# An antibody Fv against lumazine synthase

The target was 6,7-dimethyl-8-ribityllumazine synthase from Pseudomonadota.

Target sequence: MKKITVDLNGKDLRIGIVLSRFNSNIGEGLLKACVDQLHKLGVADDDITLATVPGALEAPAILLQMADSEQFDGLIALGAVIRGETYHFEVVSNESARGISDVQLSTGIPIANAILTTENDEQAEARVAVKGAEAADVVVEMINLLKQL

Starting Fv, numbered sequentially along each chain: VH: QVQLQESGPGLVKPSETLSLTCTVSGYSISSGGRWGWIRQPPGKGLEWIGSIFGGVITWYNPSLKTRVTISVDTSKNQFSLKLSSVTAADTAVYYCARIGYLETSDGRSSSNAFDIWGQGTMVTVSS VL: QSALTQPPSASGSPGQSVTISCTGTSSNNLGEFPVSWYQQHPGKAPKLMIYEDSNRPSGVPDRFSGSKSGNTASLTVSGLQAEDEADYYCSSLDDDFNRVFGGGTKLTVL

Computed backbone of the complex, before any changes:
């Protein structure tokens, strides 16, 4: 059985990041953790491009434009959707994730989705460091995996 | 009610490490949140030194970042500042502060402002 | 690091209104980041007066108001009182989400 080994070498990879500004305290932490991890994996700061959007519903549109630009090897979505009192939480959470999945599958570009969907601020805060760094690992691994197929 | 109190030596020799502690009462640091250090040289303006979020994620002022470490000790409900290789230019009043969760008029939770400050502690760097 | 530009001083008579400006640089675009304002009396710690451009914390009088247009934020103090004499600092974020302060404005009540 041939096994493709995990490759976390980020050298020369061009990464696009879309950050949702809604719940900006969580997003700022996710971004810091993500960028720090990308640097540890060898991604040069000049090879990282950041765009911000008002909220999670706007992320798929910008991810699609980034994918269609062919300037990036992989993309990352960061942000948080935290439950309020209305059905709005479910609509935003589901449609954002569906849109991002649609962009990834239709364009073939790997997208790490780290837009958190949690019941409260405390749950989001507890996950920021881990999920931010994980997004960097995922996108680099997926880029390198695709190169080997 | 939440209170912050700075503590540490008021005099530090050049080239040594300035070390300060902020003791938090009325709020558990282990509950999360964002905590910062700000300094003010005599007669001058405020300068942000750095912040820590979730006990592990740090932001440091680029002009200081090679010399700064901020950390949390949840068992003592404290967070700390270390500034290495100090010079006379590091003489200042040092404040600790909380970046709190504040509700905006449109119902969002915001955490971008220092809502609670310590009293400040004067640190002099002198031979 | 001169991140945000404020006038060094401002003045007004009791009962008047005074506006203090805070202007960003190319690396500190105030249109993209929230602005906060702090009041500092001599020998005291700063006190938060305005957050998220225009919101007042509990206990801050409504004669303190904040606004932001483009790359300029403003703090307006109406109905000036003697206790408003203090230093005022604006603060925001840069493109790397580092926090920055303006140089401060000394408000004198005549």
């Amino acid at each position: 059985m041939k096994k493709i080994t995990v490759d976390l070498n980020g050298k020369d990879l061009r990464i696009g990041i879309v950050l949702s500004r809604f719940n900006s305290n969580i997003g700022e932490g996710l971004l810091k953790a993500c960028v720090d991890q990308l640097h540890k994996l060898g991604v040069a700061d000049d090879d990282i491009t950041l765009a911000t959007v008002p909220g999670a519903l706007e992320a798929p549109a910008i991810l699609l434009q980034m994918a269609d630009s062919e300037q990036f090897d992989g993309l990352i979505a960061l942000g948080a959707v935290i439950r309020g009192e209305t059905y709005h939480f479910e609509v935003v959470s589901n449609e954002s994730a569906r849109g991002i999945s649609d962009v990834q599958l239709s364009t073939g570009i790997p997208i790490a989705n780290a837009i958190l969907t949690t019941e409260n601020d405390e749950q989001a805060e507890a996950r920021v460091a881990v999920k931010g760094a994980e997004a960097a690992d995922v996108v680099v691994e997926m880029i390198n995996l695709l190169k080997q197929l | 009610q939440v209170q912050l109190q700075e503590s540490g030596p008021g005099l530090v020799k050049p080239s040594e490490t300035l070390s300060l502690t902020c003791t938090v009462s009325g709020y558990s640091i282990s509950s999360g949140g964002r905590w910062g250090w700000i300094r003010q040289p005599p007669g001058k303006g405020l300068e942000w030194i750095g912040s820590i979020f979730g006990g592990v994620i740090t932001w440091y002022n680029p002009s200081l970042k090679t010399r700064v470490t901020i950390s949390v000790d949840t068992s003592k409900n404290q967070f700390s500042l270390k500034l290495s290789s100090v010079t006379a230019a590091d003489t200042a009043v040092y404040y600790c502060a909380r970046i709190g969760y504040l509700e905006t008029s449109d119902g969002r939770s915001s955490s971008n402002a220092f809502d609670i400050w310590g009293q400040g502690t004067m640190v002099t760097v002198s031979s | 690091q001169s991140a945000l530009t404020q006038p060094p001083s401002a003045s007004g008579s009791p009962g008047q209104s005074v506006t203090i400006s805070c202007t960003g640089t190319s690396s500190n675009n105030l249109g993209e980041f929230p602005v906060s304002w702090y009041q500092q009396h001599p020998g005291k710690a700063p006190k938060l007066m305005i957050y998220e451009d225009s919101n007042r914390p509990s206990g801050v009088p409504d004669r303190f108001s904040g606004s932001k247009s483009g790359n300029t934020a403003s703090l307006t103090v109406s109905g000036l009182q003697a206790e408003d004499e203090a230093d005022y600092y604006c603060s925001s974020l840069d493109d790397d989400f580092n926090r920055v302060f303006g140089g401060g404005t000394k408000l004198t009540v005549l």

All structures and binding effects described here came from computation, not measurement.

## CDR-H1, CDR-H2 and the target helix around E125

The first mutant combined heavy G32L with light E32L. The glycine had only grazed target E125, and the glutamate target T52. This mutant was predicted to bind more tightly than the start and became the current lead. Heavy L32 packed against target E122 and E125, and light L32 against target R21. Long charged side chains have nonpolar stems, which probably suited both leucines.

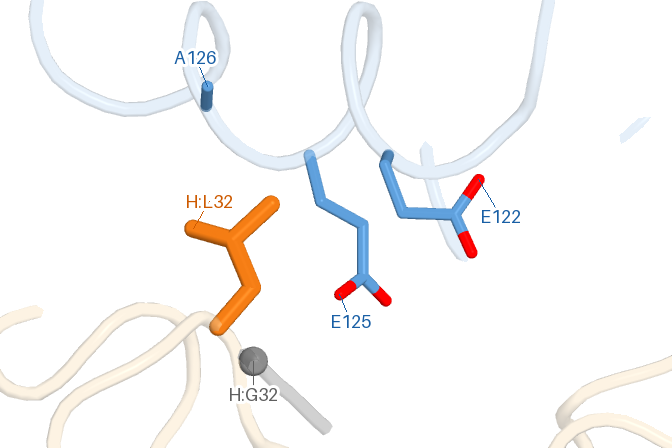
Heavy G32L near target E122, E125 and A126, with the old side chain gray, the new one orange and the target blue. These views use one predicted model apiece and draw its polar contacts as dashes; only those that persist from model to model count as bonds in the text.

Next came heavy G54R/N112S. G54 had no stable contact, while N112 brushed target S24 and N25. Predicted binding was much tighter, and both substitutions were carried forward. R54 lay against target E125 and A126, S112 made no lasting contact, and the heavy G33 backbone gained a hydrogen bond to E125. A positive side chain reaching this acidic helix is the likeliest explanation, though it was not tested alone.

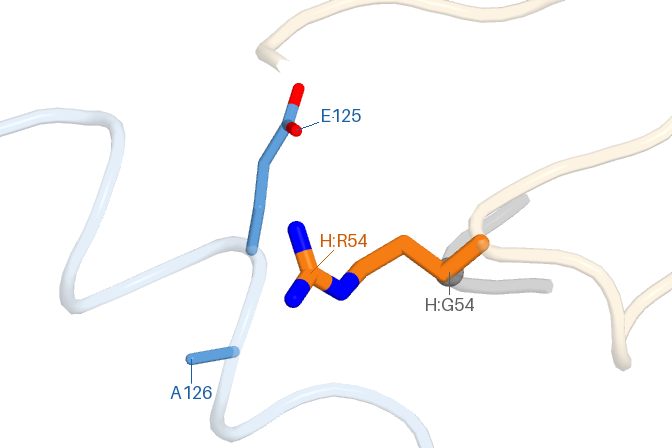
Heavy G54R beside target E125 and A126.

Heavy F53L/V56E came with light P34Y. F53 had rested on target E125 and V128, V56 had skimmed target A129, and P34 had no steady partner. The mutant was predicted to bind more tightly and took over as the current lead. L53 kept both contacts, E56 packed on A129, and heavy I57 reached V128, while light Y34 found no partner. The loop may have fitted the helix more snugly.

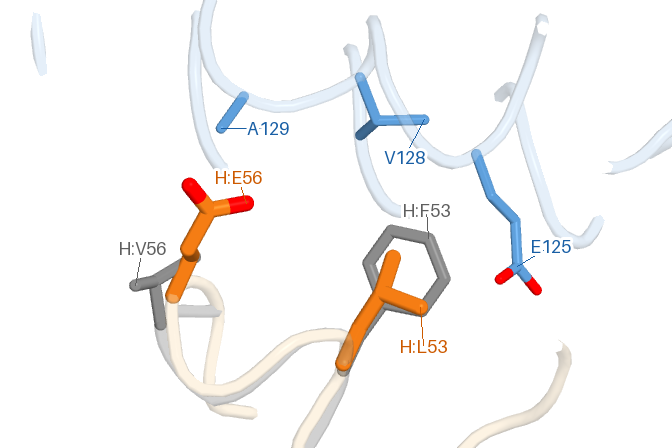
Heavy F53L/V56E with target E125, V128 and A129.

Heavy L53H/R54K replaced the leucine on target E125 and V128 and the arginine on E125 and A126. It was predicted to bind more weakly, so the current lead stood. H53 kept its packing and hydrogen-bonded to the E125 backbone, but K54 lost steady contact and the heavy G33 bond disappeared. Positive charge alone was apparently no substitute for arginine's broad, flat end.

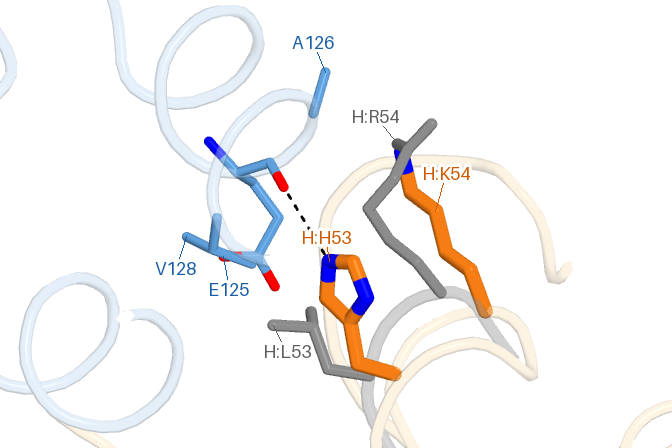
Heavy L53H/R54K with target E125, A126 and V128.

In heavy S31E/I57V, the serine had been at the fringe of target E125, and the isoleucine had touched target G29, K32, V128 and A129. Predicted binding was about the same, and neither substitution was kept. E31 stayed peripheral, while V57 retained only K32 and A129, suggesting that the other two contacts mattered little.

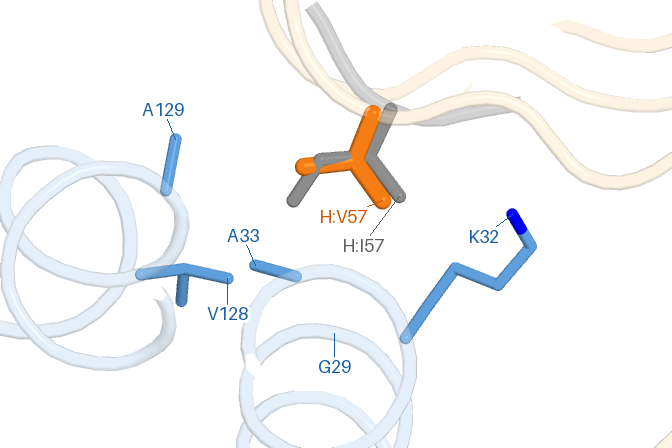
Heavy I57V among target G29, K32, A33, V128 and A129.

## The heavy-chain loops around target N25 and E125

Heavy R34P/S111Y altered two residues packed on target N25, with R34 also forming a salt bridge to target E28. The mutant was predicted to bind far more weakly and was dropped. The pose shifted, P34 hardly reached N25, and heavy Y101 lost its N25 hydrogen bond, although the Y111 backbone made one. Proline, short and unable to donate a hydrogen bond, probably could not replace arginine.

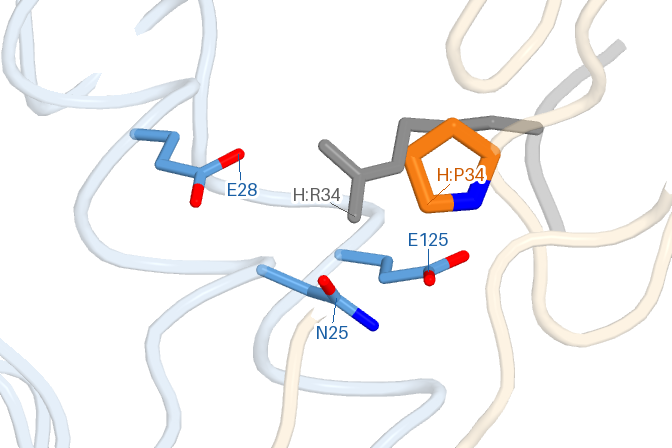
Heavy R34P near target N25, E28 and E125.

Heavy G33Y/T58E changed the glycine whose backbone bonded to target E125 and a threonine that grazed target K32. Much weaker binding was predicted, leaving the current lead in place. Y33 had no steady contact and E58 remained marginal, while heavy L53 lost target V128 and heavy R54 lost its packing on E125. The bulky ring may have disturbed a close backbone approach that glycine allowed.

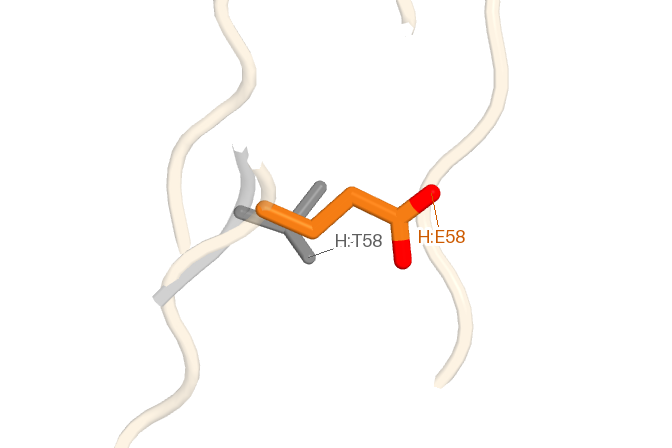
Heavy T58E, with no target residue near enough to be drawn.

With heavy L32G/R54L, the residues replaced were a leucine spanning target D121, E122 and E125 and the arginine on E125 and A126. This mutant was predicted to bind more weakly and was set aside. Both new residues merely brushed E125. Hydrogen bonds gained around target S24 and N25 apparently did not repay the lost coverage of the acidic helix.

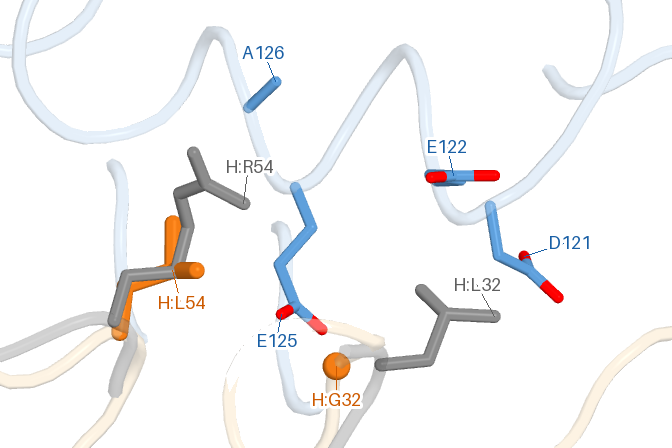
Heavy L32G/R54L with target D121, E122, E125 and A126.

Heavy Y101H was paired with light L32I/R99H. Y101 had hydrogen-bonded to target N25 and E125 and packed on D121 and E125, while light L32 and R99 had only skimmed target R21 and E28, respectively. The prediction was weaker binding, so none was kept. H101 retained just the E125 bond, light I32 packed on R21, and light H99 lost contact. The smaller ring perhaps could not span both target helices.

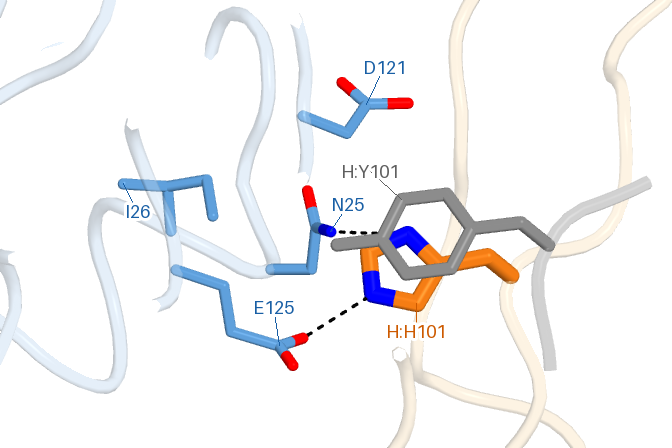
Heavy Y101H with target N25, I26, D121 and E125.

Heavy R34Y/S111T came with light L93I. R34 and S111 had packed on target N25, R34 had paired with target E28, and L93 had rested on E28. The mutant was predicted to bind more tightly and became the current lead. Y34 packed on N25 and hydrogen-bonded to the backbone of target N25 and G29, T111 made only glancing contact, and I93 stayed on E28. Heavy Y101 lost its hydrogen bonds, but the heavy G100 backbone bonded to N25, and heavy R108 formed salt bridges with target D121 and E122. These new polar links plausibly outweighed the losses, including the R34 salt bridge.

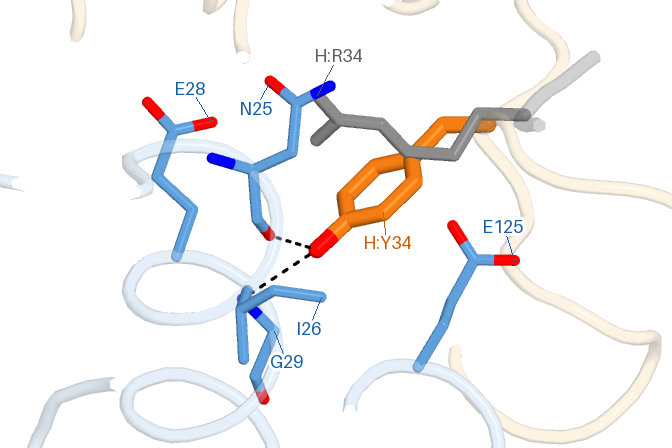
Heavy R34Y with target N25, I26, E28, G29 and E125.

## CDR-H2 and its partners across the interface

Heavy L53G/T58P/T111L replaced the leucine on target E125 and V128, along with threonines at the edges of target K32 and of S24 and N25. It was predicted to bind far more weakly and was discarded. No reliable binding position emerged, so contacts could not explain the result. Losing the leucine's packing or constraining the loop with proline might have contributed.

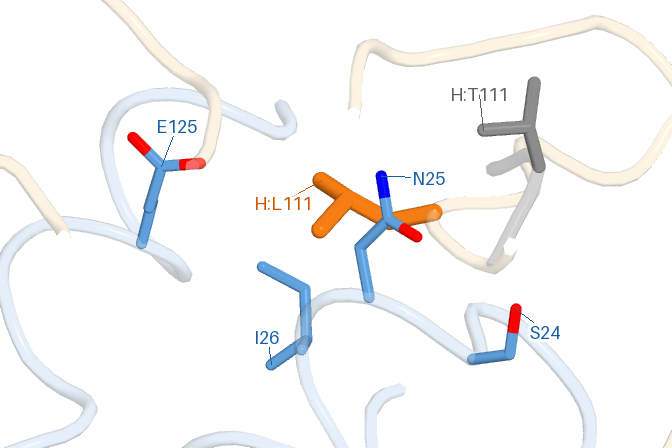
Heavy T111L, overlaid on the earlier design's pose, with target S24, N25, I26 and E125.

In heavy Y34W/R54N, the tyrosine had bonded to the backbone of target N25 and G29, and the arginine had by now added a salt bridge to its packing on target E125. Predicted binding was much weaker, and the current lead held. W34 kept the N25 bond but only packed on G29, N54 bonded to the E125 backbone, and heavy R108 lost both salt bridges. Poorer charge pairing with the acidic helix was a likely cause.

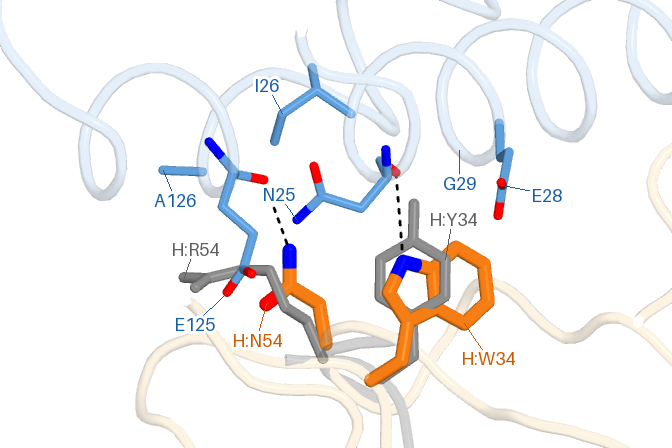
Heavy Y34W/R54N with target N25, I26, E28, G29, E125 and A126.

Heavy R54N was also combined with light L32Y, replacing that same arginine and a leucine that packed on target T52 and bonded to it through its backbone. The mutant was predicted to bind much more weakly and was not kept. Light Y32 preserved both T52 contacts, whereas N54 offered only its bond to the E125 backbone, and heavy L32 lost target D121 and E125. This pointed toward the missing arginine, without isolating it.

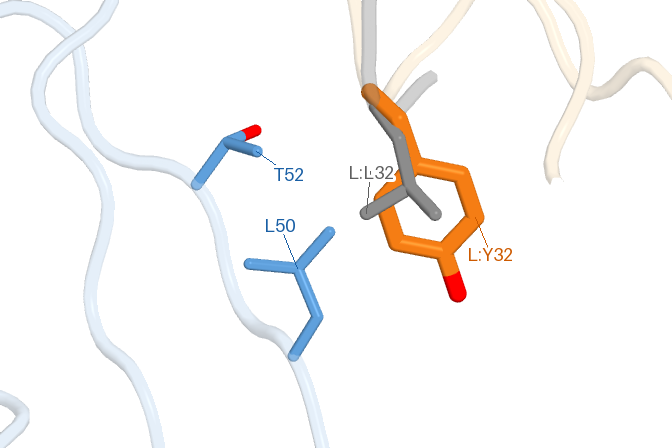
Light L32Y beside target L50 and T52.

## CDR-H3 and its neighbors

Heavy I99A/R108K/S112P changed an isoleucine grazing target N25, the arginine paired with target D121 and E122, and a serine now hydrogen-bonded to N25 and target E28. Weaker binding was predicted, and the current lead remained. The pose moved: A99 lost contact, K108 only brushed target F22, and P112 packed on N25 without either bond. The loop had probably given up too many polar anchors.

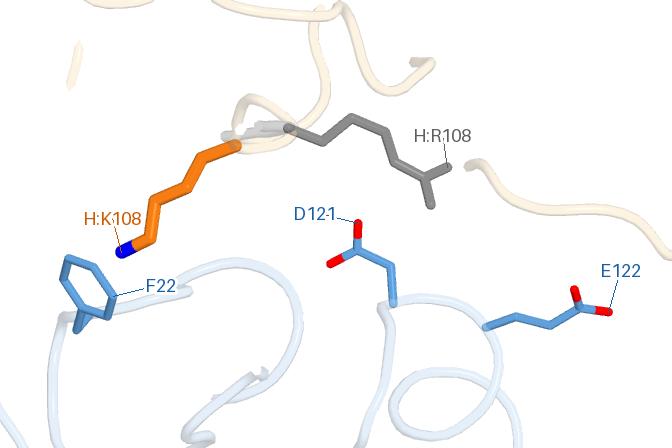
Heavy R108K with target F22, D121 and E122.

Heavy L53Y/S110T altered the leucine on target E125 and V128 and a serine nestled against target N23 to N25, bonded to the backbone of S24 and N25. It was predicted to bind far more weakly and was passed over. T110 bonded to the N23 backbone instead. Y53 bonded to the backbone of target E125 and A126 but left V128, while heavy R54 and E56 lost packing. As with histidine, a polar ring at heavy 53 may have unsettled its neighbors.

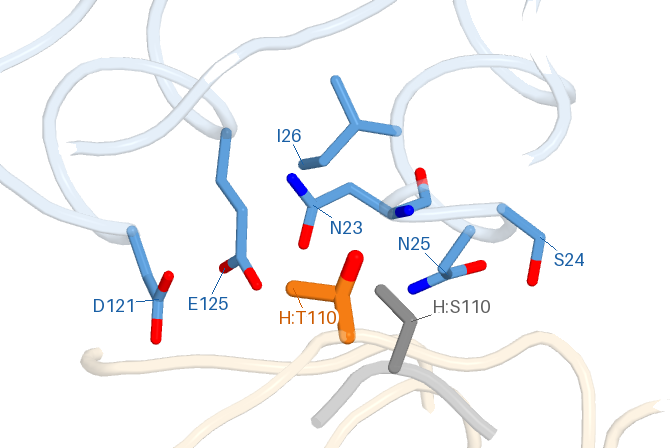
Heavy S110T with target N23, S24, N25, I26, D121 and E125.

Heavy L32F/Y101R replaced the leucine across target D121, E122 and E125 and the tyrosine on target N25 and D121. Much weaker binding was predicted, so the current lead was retained. F32 touched only E125. R101 formed a salt bridge with D121, but heavy R108 lost both of its own and heavy G100 lost its N25 bond. The new arginine may have displaced a better-placed one.

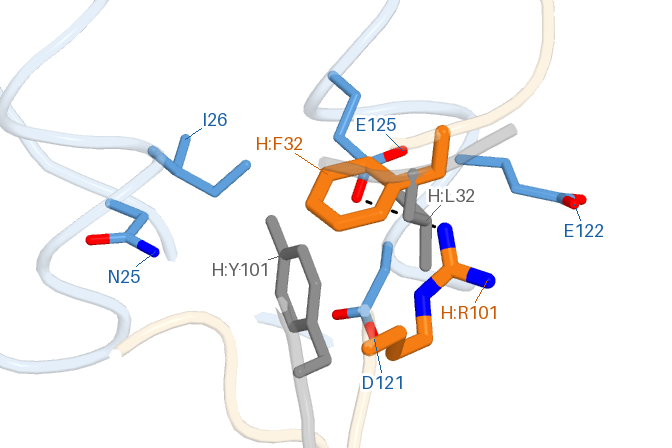
Heavy L32F/Y101R with target N25, I26, D121, E122 and E125.

## What the target wants from a binder

The best design carried heavy G32L/R34Y/F53L/G54R/V56E/S111T/N112S and light E32L/P34Y/L93I. It had a confidently modelled interface and was predicted to bind far more tightly than the start.

Final Fv: VH: QVQLQESGPGLVKPSETLSLTCTVSGYSISSLGYWGWIRQPPGKGLEWIGSILRGEITWYNPSLKTRVTISVDTSKNQFSLKLSSVTAADTAVYYCARIGYLETSDGRSSTSAFDIWGQGTMVTVSS VL: QSALTQPPSASGSPGQSVTISCTGTSSNNLGLFYVSWYQQHPGKAPKLMIYEDSNRPSGVPDRFSGSKSGNTASLTVSGLQAEDEADYYCSSIDDDFNRVFGGGTKLTVL

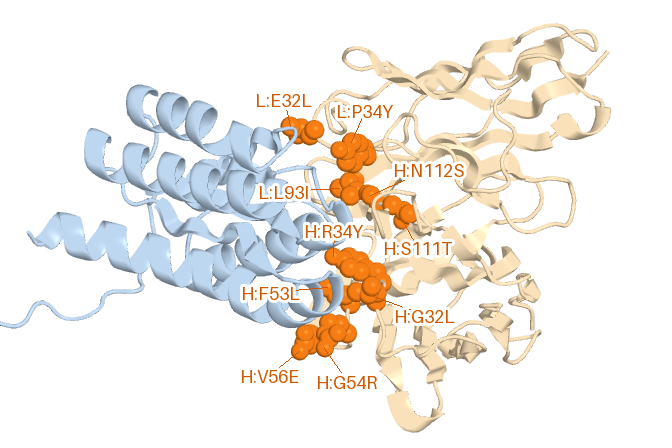
The whole final complex, with the target pale blue, the binder pale orange and side chains changed from the start as orange spheres.

Substitutions always came in groups, so preferences at single positions are inferences. Against target D121, E122 and E125, the predictions favored arginines at heavy 54 and 108, leucines for packing at heavy 32 and 53, and glycine at heavy 33 for a close backbone approach. Around target N25, they favored tyrosines at heavy 34 and 101 and small hydrogen-bonding serines at heavy 110 and 112. Light F33 and F97, never varied, covered the nonpolar patch at target L31 and L50.

The predictions argued against replacing either arginine, even with lysine, against polar rings or glycine at heavy 53, and against new prolines in the heavy-chain loops. They also discouraged adding a hydrogen bond or salt bridge where doing so cost neighboring residues their contacts.